# Fitting a nanobody to 8-oxo-dGTP diphosphatase

This site on bacterial 8-oxo-dGTP diphosphatase posed a mixed chemical problem. Acidic side chains lay near a hydrophobic patch and several aromatic rings, so a binder had to cover nonpolar surface while accommodating charges that are costly to remove from water.

Target sequence: MNTLVVTAALIAKGGRLLVAQRESKDDWGLYWEFPGGKMEEDEGPEECIKRELQEELGINVEIEGIRQAVFKRYKGFNILLLAYKCRIKDGIPRAVGCREVKWVKQEELKDLQMPPADEEIRERILQEGLWDLDVA

Starting nanobody: DVQLVESGGGLVQAGGSLGLSCAASGTTLDKYVVGWYRQAPGKQREMVATSSSNGRTIYADSAKGRFTISRDNAKNTVYLQMNSLKPEDTAVYYCNYLDEGDRYSDLSYWGQGTQVTVSS

Modelled complex:
């Protein structure tokens, strides 16, 4: 049974979190997610999240630490999602590899439709709030 | 194991209505995300509507206010009611089930599709 390592970025600014909408053609089309993607064989997880943010949003980030790890068991595979707290080092987020990007307030997160692992990250943010918002 | 059978497609005049259905076997709807996608010739596939297991729905902008997705879990069937149809809605419509799913999974099931043609 294989475990896929997946990365996601938690980027907070001014009391808001950055989220991205999946493209219409994809499975889970138009669902919202924390930006990120699947780790490739030749990279580590921090390299993965930096690559994914450049590809999807056109930004460079500084990684401030891991905030959550979400493990999901599925039939035939597992997912280990590593949610990193990141700060934008360079660029303004743009929808390069996704349908749309948004800065959302914590309370707006509950209205988003998200895949199961992203929902788990969201639920922890809604419960614990302070460690996912406003680092500086 | 999982089979999806779409029905209800056909030829309809602009402004008309059409109801699509998708019957599932080999699984149950109460634990899955179900949806309708469409693909016109020469275009990328696009999501039209989805319904999650908790009953929440997403509609593409092109479908909002005109299309309604619904479920009948007792019949293991999902529906798409399409009203105020336009020639731009002409496409093959596919039923989609996301099983054991997360955004990184390849465990999705697709029907063979049903043609919808909207004449002006």

All structures and binding outcomes here came from computation, and none was measured. Numbering runs sequentially along each chain and follows no antibody scheme. Each mutant was made from the best design so far, called the reference, and compared with it.

## CDR3 and the edge of CDR2

The first mutant carried Y104→W in CDR3, where the tyrosine had rested against target V6, G37 and I79. The predicted effect on binding was an improvement, and this mutant became the reference. The tryptophan kept V6 and I79, left G37, and reached target K38, L81 and A117. Its larger ring probably filled the hydrophobic patch more completely.

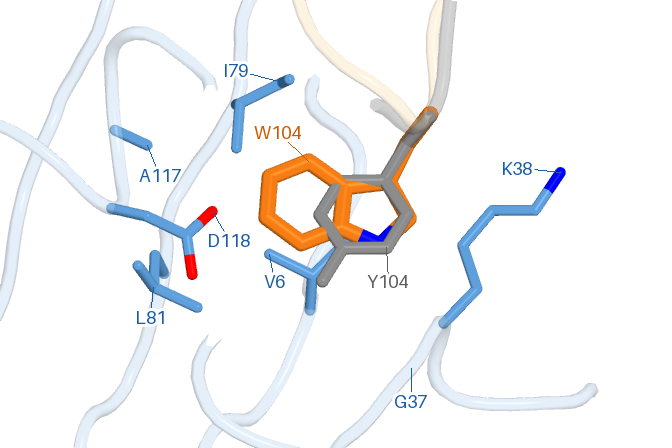
Y104→W near target V6, K38, I79, L81 and A117, with the old side chain gray, the new one orange and target residues blue. Each close-up shows one of several predicted models, with close polar atoms joined by dashes; only those that persist from model to model count as bonds in the text.

The next mutant paired R56→P in CDR2 with E100→Q in CDR3. The arginine had lain against target Q113, near the like charge of R122, while the glutamate grazed target Y74 and K75. The takeaway was that predicted binding deteriorated. Proline retained Q113, and glutamine met Y74 and hydrogen-bonded to the K75 backbone. These contacts did not explain the loss, and neither edit could be blamed alone.

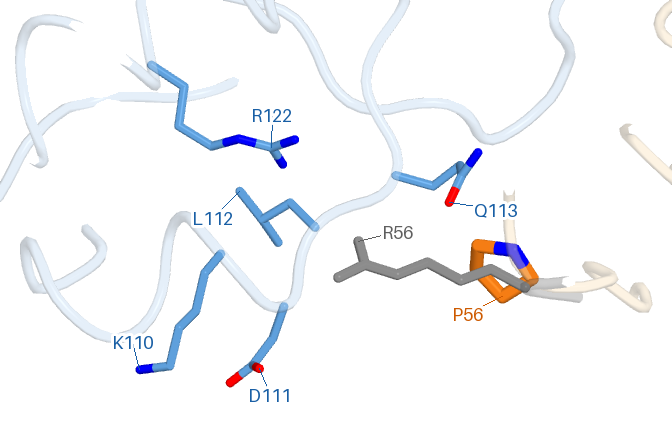
R56→P beside target D111, Q113 and R122.

D102→Y and R103→Y changed adjacent CDR3 residues together. The aspartate had hydrogen-bonded to target Y74 and the A117 backbone, close to the negative D118. The arginine had formed salt bridges with target E33 and D118 and a hydrogen bond to the F34 backbone. In the prediction, the pair seemed to hurt binding severely. Binder Y102 only brushed Y74, and Y103 lay against target W28 and P115 with no salt bridges. Leaving the acids without a positive partner was a plausible cause, although either ring might also have fitted poorly.

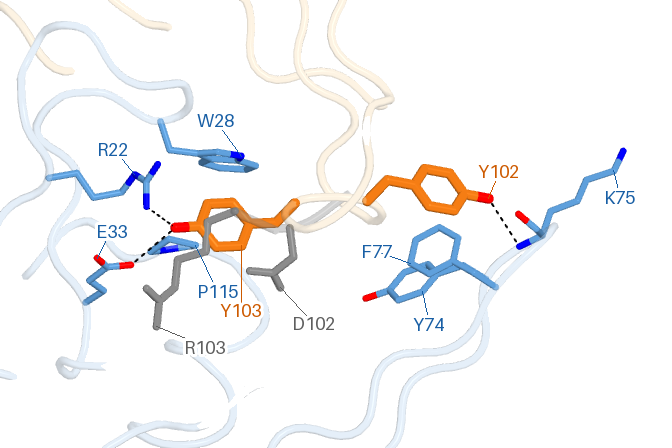
D102→Y and R103→Y among target W28, E33, Y74 and P115.

D102→S with R103→K replaced the same hydrogen-bonding aspartate and salt-bridging arginine. In this mutant, modelled binding was preserved, and the reference stayed unchanged. Serine hydrogen-bonded to target W28, while lysine bridged target E33 and D118. Set beside the tyrosine pair, this suggested that a positive charge at binder position 103 mattered more than its exact shape.

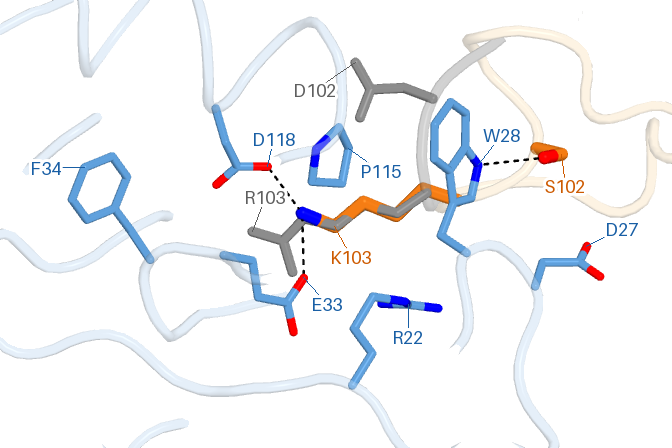
D102→S and R103→K with target W28, E33, P115 and D118.

G101→R put a long side chain on a CDR3 glycine that had skimmed target W28, Y74 and P116. Swapping it in left a weaker predicted binder. The arginine lay against Y74 and hydrogen-bonded to it through its own backbone, but binder D102 lost its contacts with target P116 and A117. The added bulk may have displaced the neighbouring part of the loop.

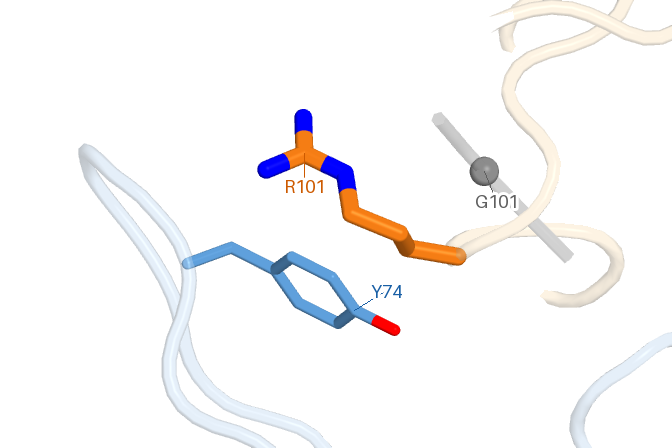
G101→R next to target Y74.

## Around target W28, Y31 and E33

I58→M altered a CDR2 residue nestled against target L30, Y31 and Q113. Its computed effect on binding was neutral, and it was not kept. Methionine touched the same residues, and binder T50 gained a hydrogen bond to Y31. This surface apparently accepted more than one shape of nonpolar side chain.

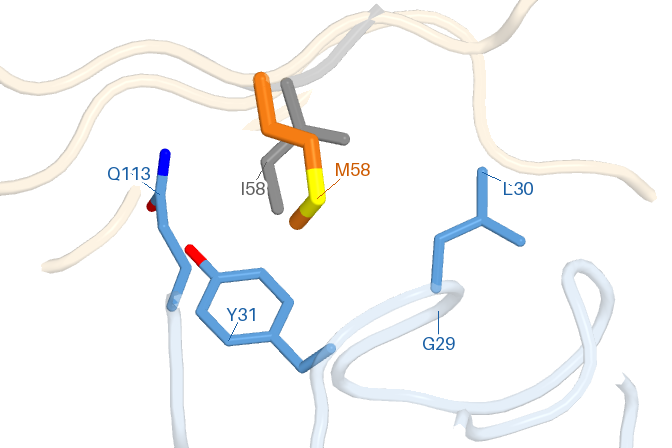
I58→M against target L30, Y31 and Q113.

L98→Q introduced an amide early in CDR3, where leucine had covered target D27 and W28. Here the takeaway was a deterioration in predicted binding. Glutamine still met W28 but lost D27. An amide is costly to strip of water, which probably made it a poorer neighbour for the tryptophan ring.

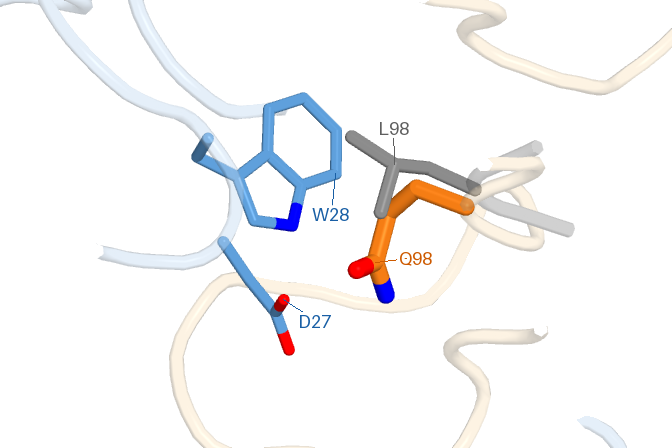
L98→Q beside target D27 and W28.

R103→H replaced the CDR3 arginine that paired with target E33 and D118. This edit seemed to hurt modelled binding. Histidine touched target R22, W28 and P115 and hydrogen-bonded to E33, but the salt bridges vanished, and binder D102 let go of target Y74. Being shorter and mostly uncharged at neutral pH, histidine likely could not compensate the acids.

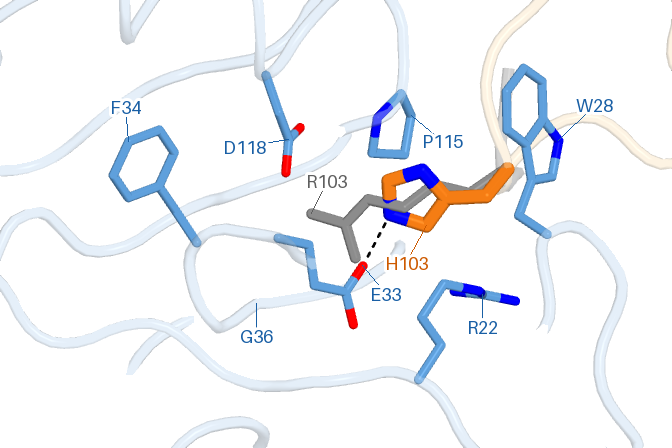
R103→H among target R22, W28, E33 and D118.

L98→S put a small polar residue in place of the leucine lying on target D27 and W28. The mutant's predicted binding was diminished. Serine kept only W28, and binder D102 lost touch with target Y74 and P116. Together with the glutamine result, this suggested that leucine's nonpolar bulk was useful here.

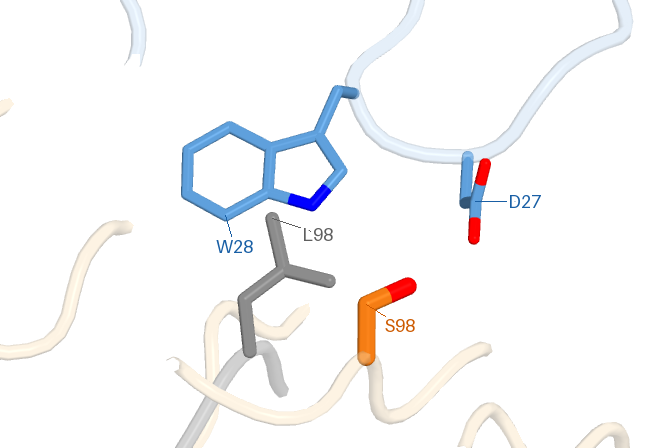
L98→S beside target D27 and W28.

I58→L in CDR2 came with G101→S in CDR3. The isoleucine had contacted target L30, Y31 and Q113, and the glycine had lightly touched target W28, Y74 and P116. Swapping in both gave a stronger predicted binder, which became the reference. Each new residue kept the old partners, while binder Y37 gained a hydrogen bond to the target W28 backbone and binder T50 gained one to Y31. A subtle adjustment of fit may have helped, but neither edit could be credited alone, and the T50 bond had also appeared in neutral mutants.

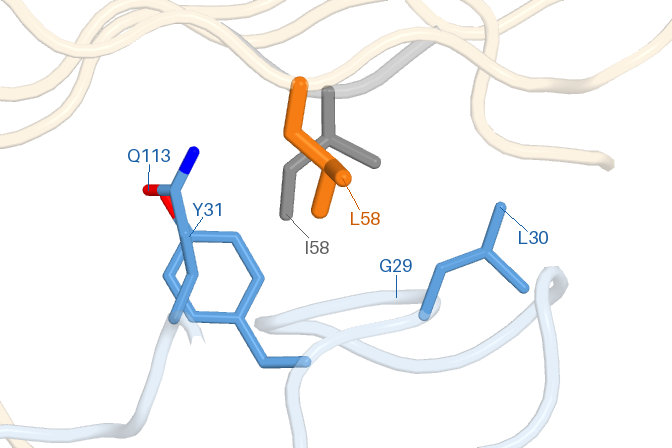
I58→L against target L30, Y31 and Q113.

## The aromatic contacts at target F77 and Y31

L107→V shortened a CDR3 side chain that leaned on target F77. Judged against the new reference, the predicted effect on binding was neutral, so leucine stayed. Valine made no lasting target contact, and binder S105 also came away from F77. Those contacts therefore seemed to contribute little.

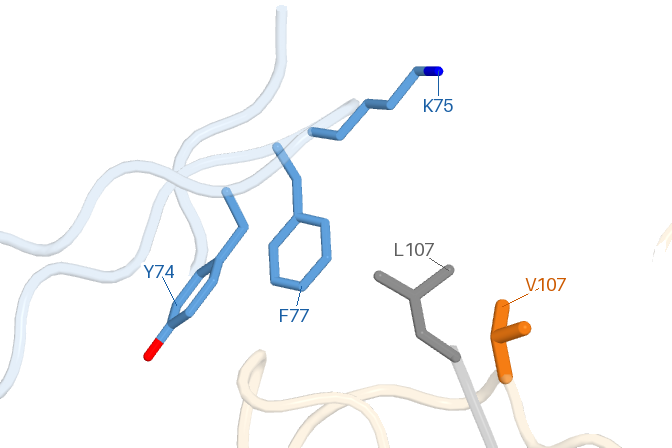
L107→V near target Y74, K75 and F77.

T50→G removed a CDR2 side chain that both pressed against target Y31 and hydrogen-bonded to it. The upshot was that computed binding deteriorated. Glycine hardly reached the tyrosine. Threonine probably suited this spot because it offers both a methyl group for packing and a hydroxyl for bonding, and glycine may also have loosened the backbone.

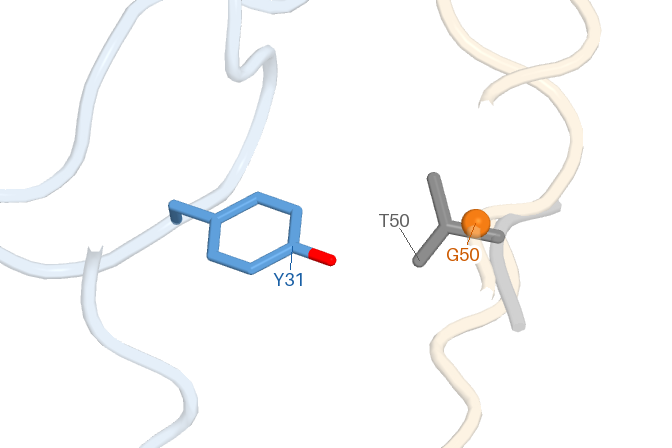
T50→G next to target Y31.

S105→I enlarged a CDR3 serine that sat against target F77. By prediction, it seemed to hurt binding. Isoleucine retained F77 and added target L4, so the contacts alone offered no explanation. Its branched side chain may have strained the loop beside binder W104.

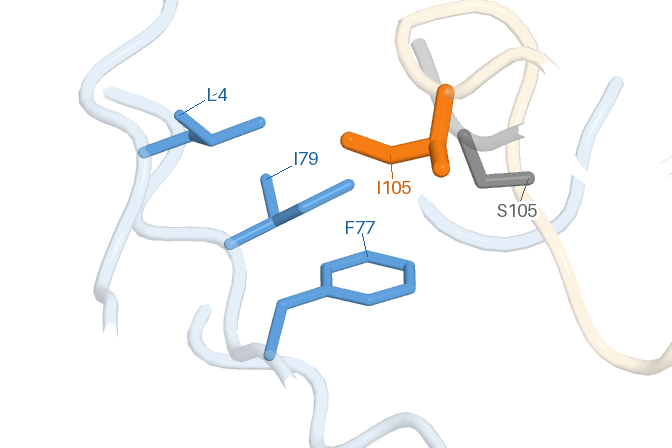
S105→I with target L4, F77 and I79.

## The charged contacts and their surroundings

R56→Y in CDR2 was combined with L98→F in CDR3. In this reference, the arginine touched target Q113 and hydrogen-bonded to the D111 backbone, while the leucine covered target D27 and W28. The double mutant showed diminished predicted binding. Both rings kept the packing partners, but the D111 bond disappeared, as did the bond from binder Y37 to W28 and the contact of binder W104 with target A117. The rings may have shifted the interface, though their effects could not be separated.

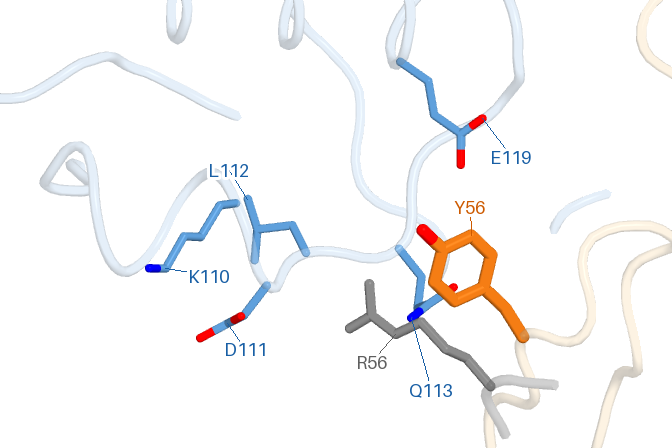
R56→Y near target D111, Q113 and E119.

R103→K, now on its own, replaced the arginine held by target E33, D118 and the F34 backbone. The swap left an about equally good predicted binder, and arginine was retained. Lysine lost the F34 hydrogen bond but preserved the salt bridges. This supported the inference that the position chiefly needed a positive charge on a long side chain.

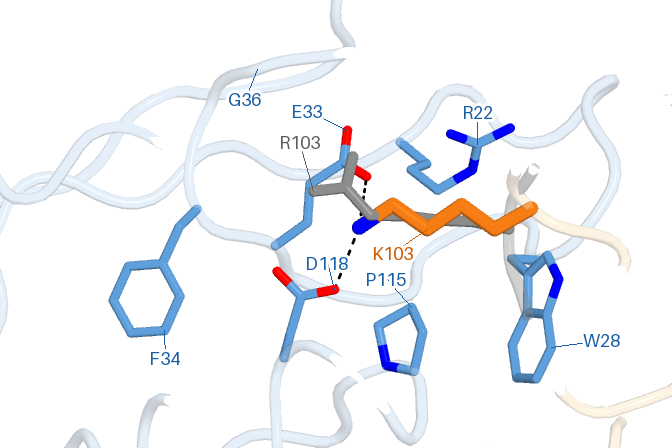
R103→K among target E33, F34, P115 and D118.

D102→S, also alone, removed the aspartate that hydrogen-bonded to target Y74 and the A117 backbone while sitting near target D118. The predicted effect on binding was an improvement, and the edit was carried forward. Serine gave up those bonds and merely grazed target D27 and W28. Relief of repulsion from D118 probably outweighed the lost bonds. The same edit had brought no gain alongside R103→K in an earlier reference, so its benefit seemed to depend on context.

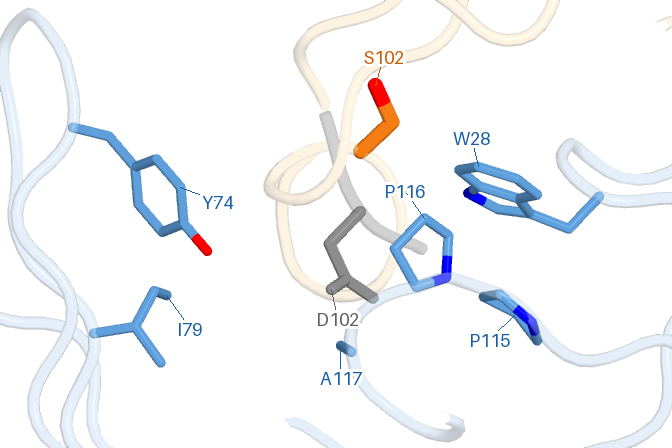
D102→S with target W28, Y74, P116 and A117.

## The whole interface

The best design carried I58→L, G101→S, D102→S and Y104→W. It was predicted to bind far better than the starting nanobody, and its interface was modelled with confidence.

Final sequence: DVQLVESGGGLVQAGGSLGLSCAASGTTLDKYVVGWYRQAPGKQREMVATSSSNGRTLYADSAKGRFTISRDNAKNTVYLQMNSLKPEDTAVYYCNYLDESSRWSDLSYWGQGTQVTVSS

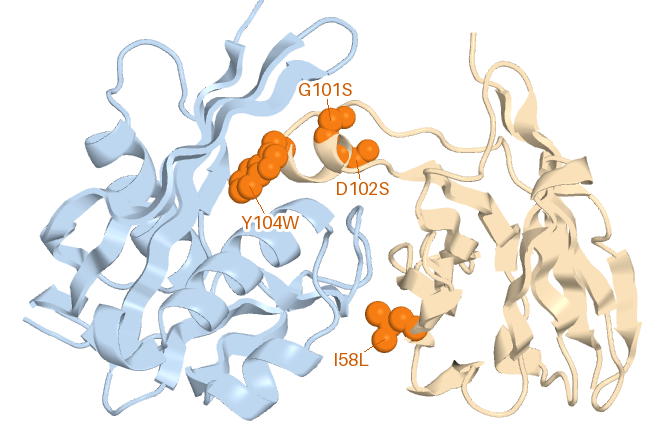
The final complex, with the target pale blue, the binder pale orange and the side chains that differ from the start as orange spheres.

In this model, binder E100 formed a salt bridge with target K72 and a hydrogen bond to Y74, while binder S101 lay against target Y74 and F77. The nanobody's framework residues Y37, Q44, R45 and M47 held the target stretch from S24 to L30, although no edit tested them.

The predictions favored a large aromatic side chain at binder position 104, with tryptophan covering target V6, I79 and L81, and arginine or lysine at 103 facing target E33 and D118. Beside that charge, they preferred a small neutral serine at 102, at least with arginine at 103. They also favored leucine at 98 against target W28, threonine at 50 against target Y31, and a medium-sized nonpolar residue at 58, where leucine did well together with serine at 101.

They disfavored losing the positive charge at 103, placing polar residues at 98, removing the side chain at 50, and adding arginine at 101 or isoleucine at 105. Across this site, matching the local charge and shape counted for more in the predictions than simply adding contacts.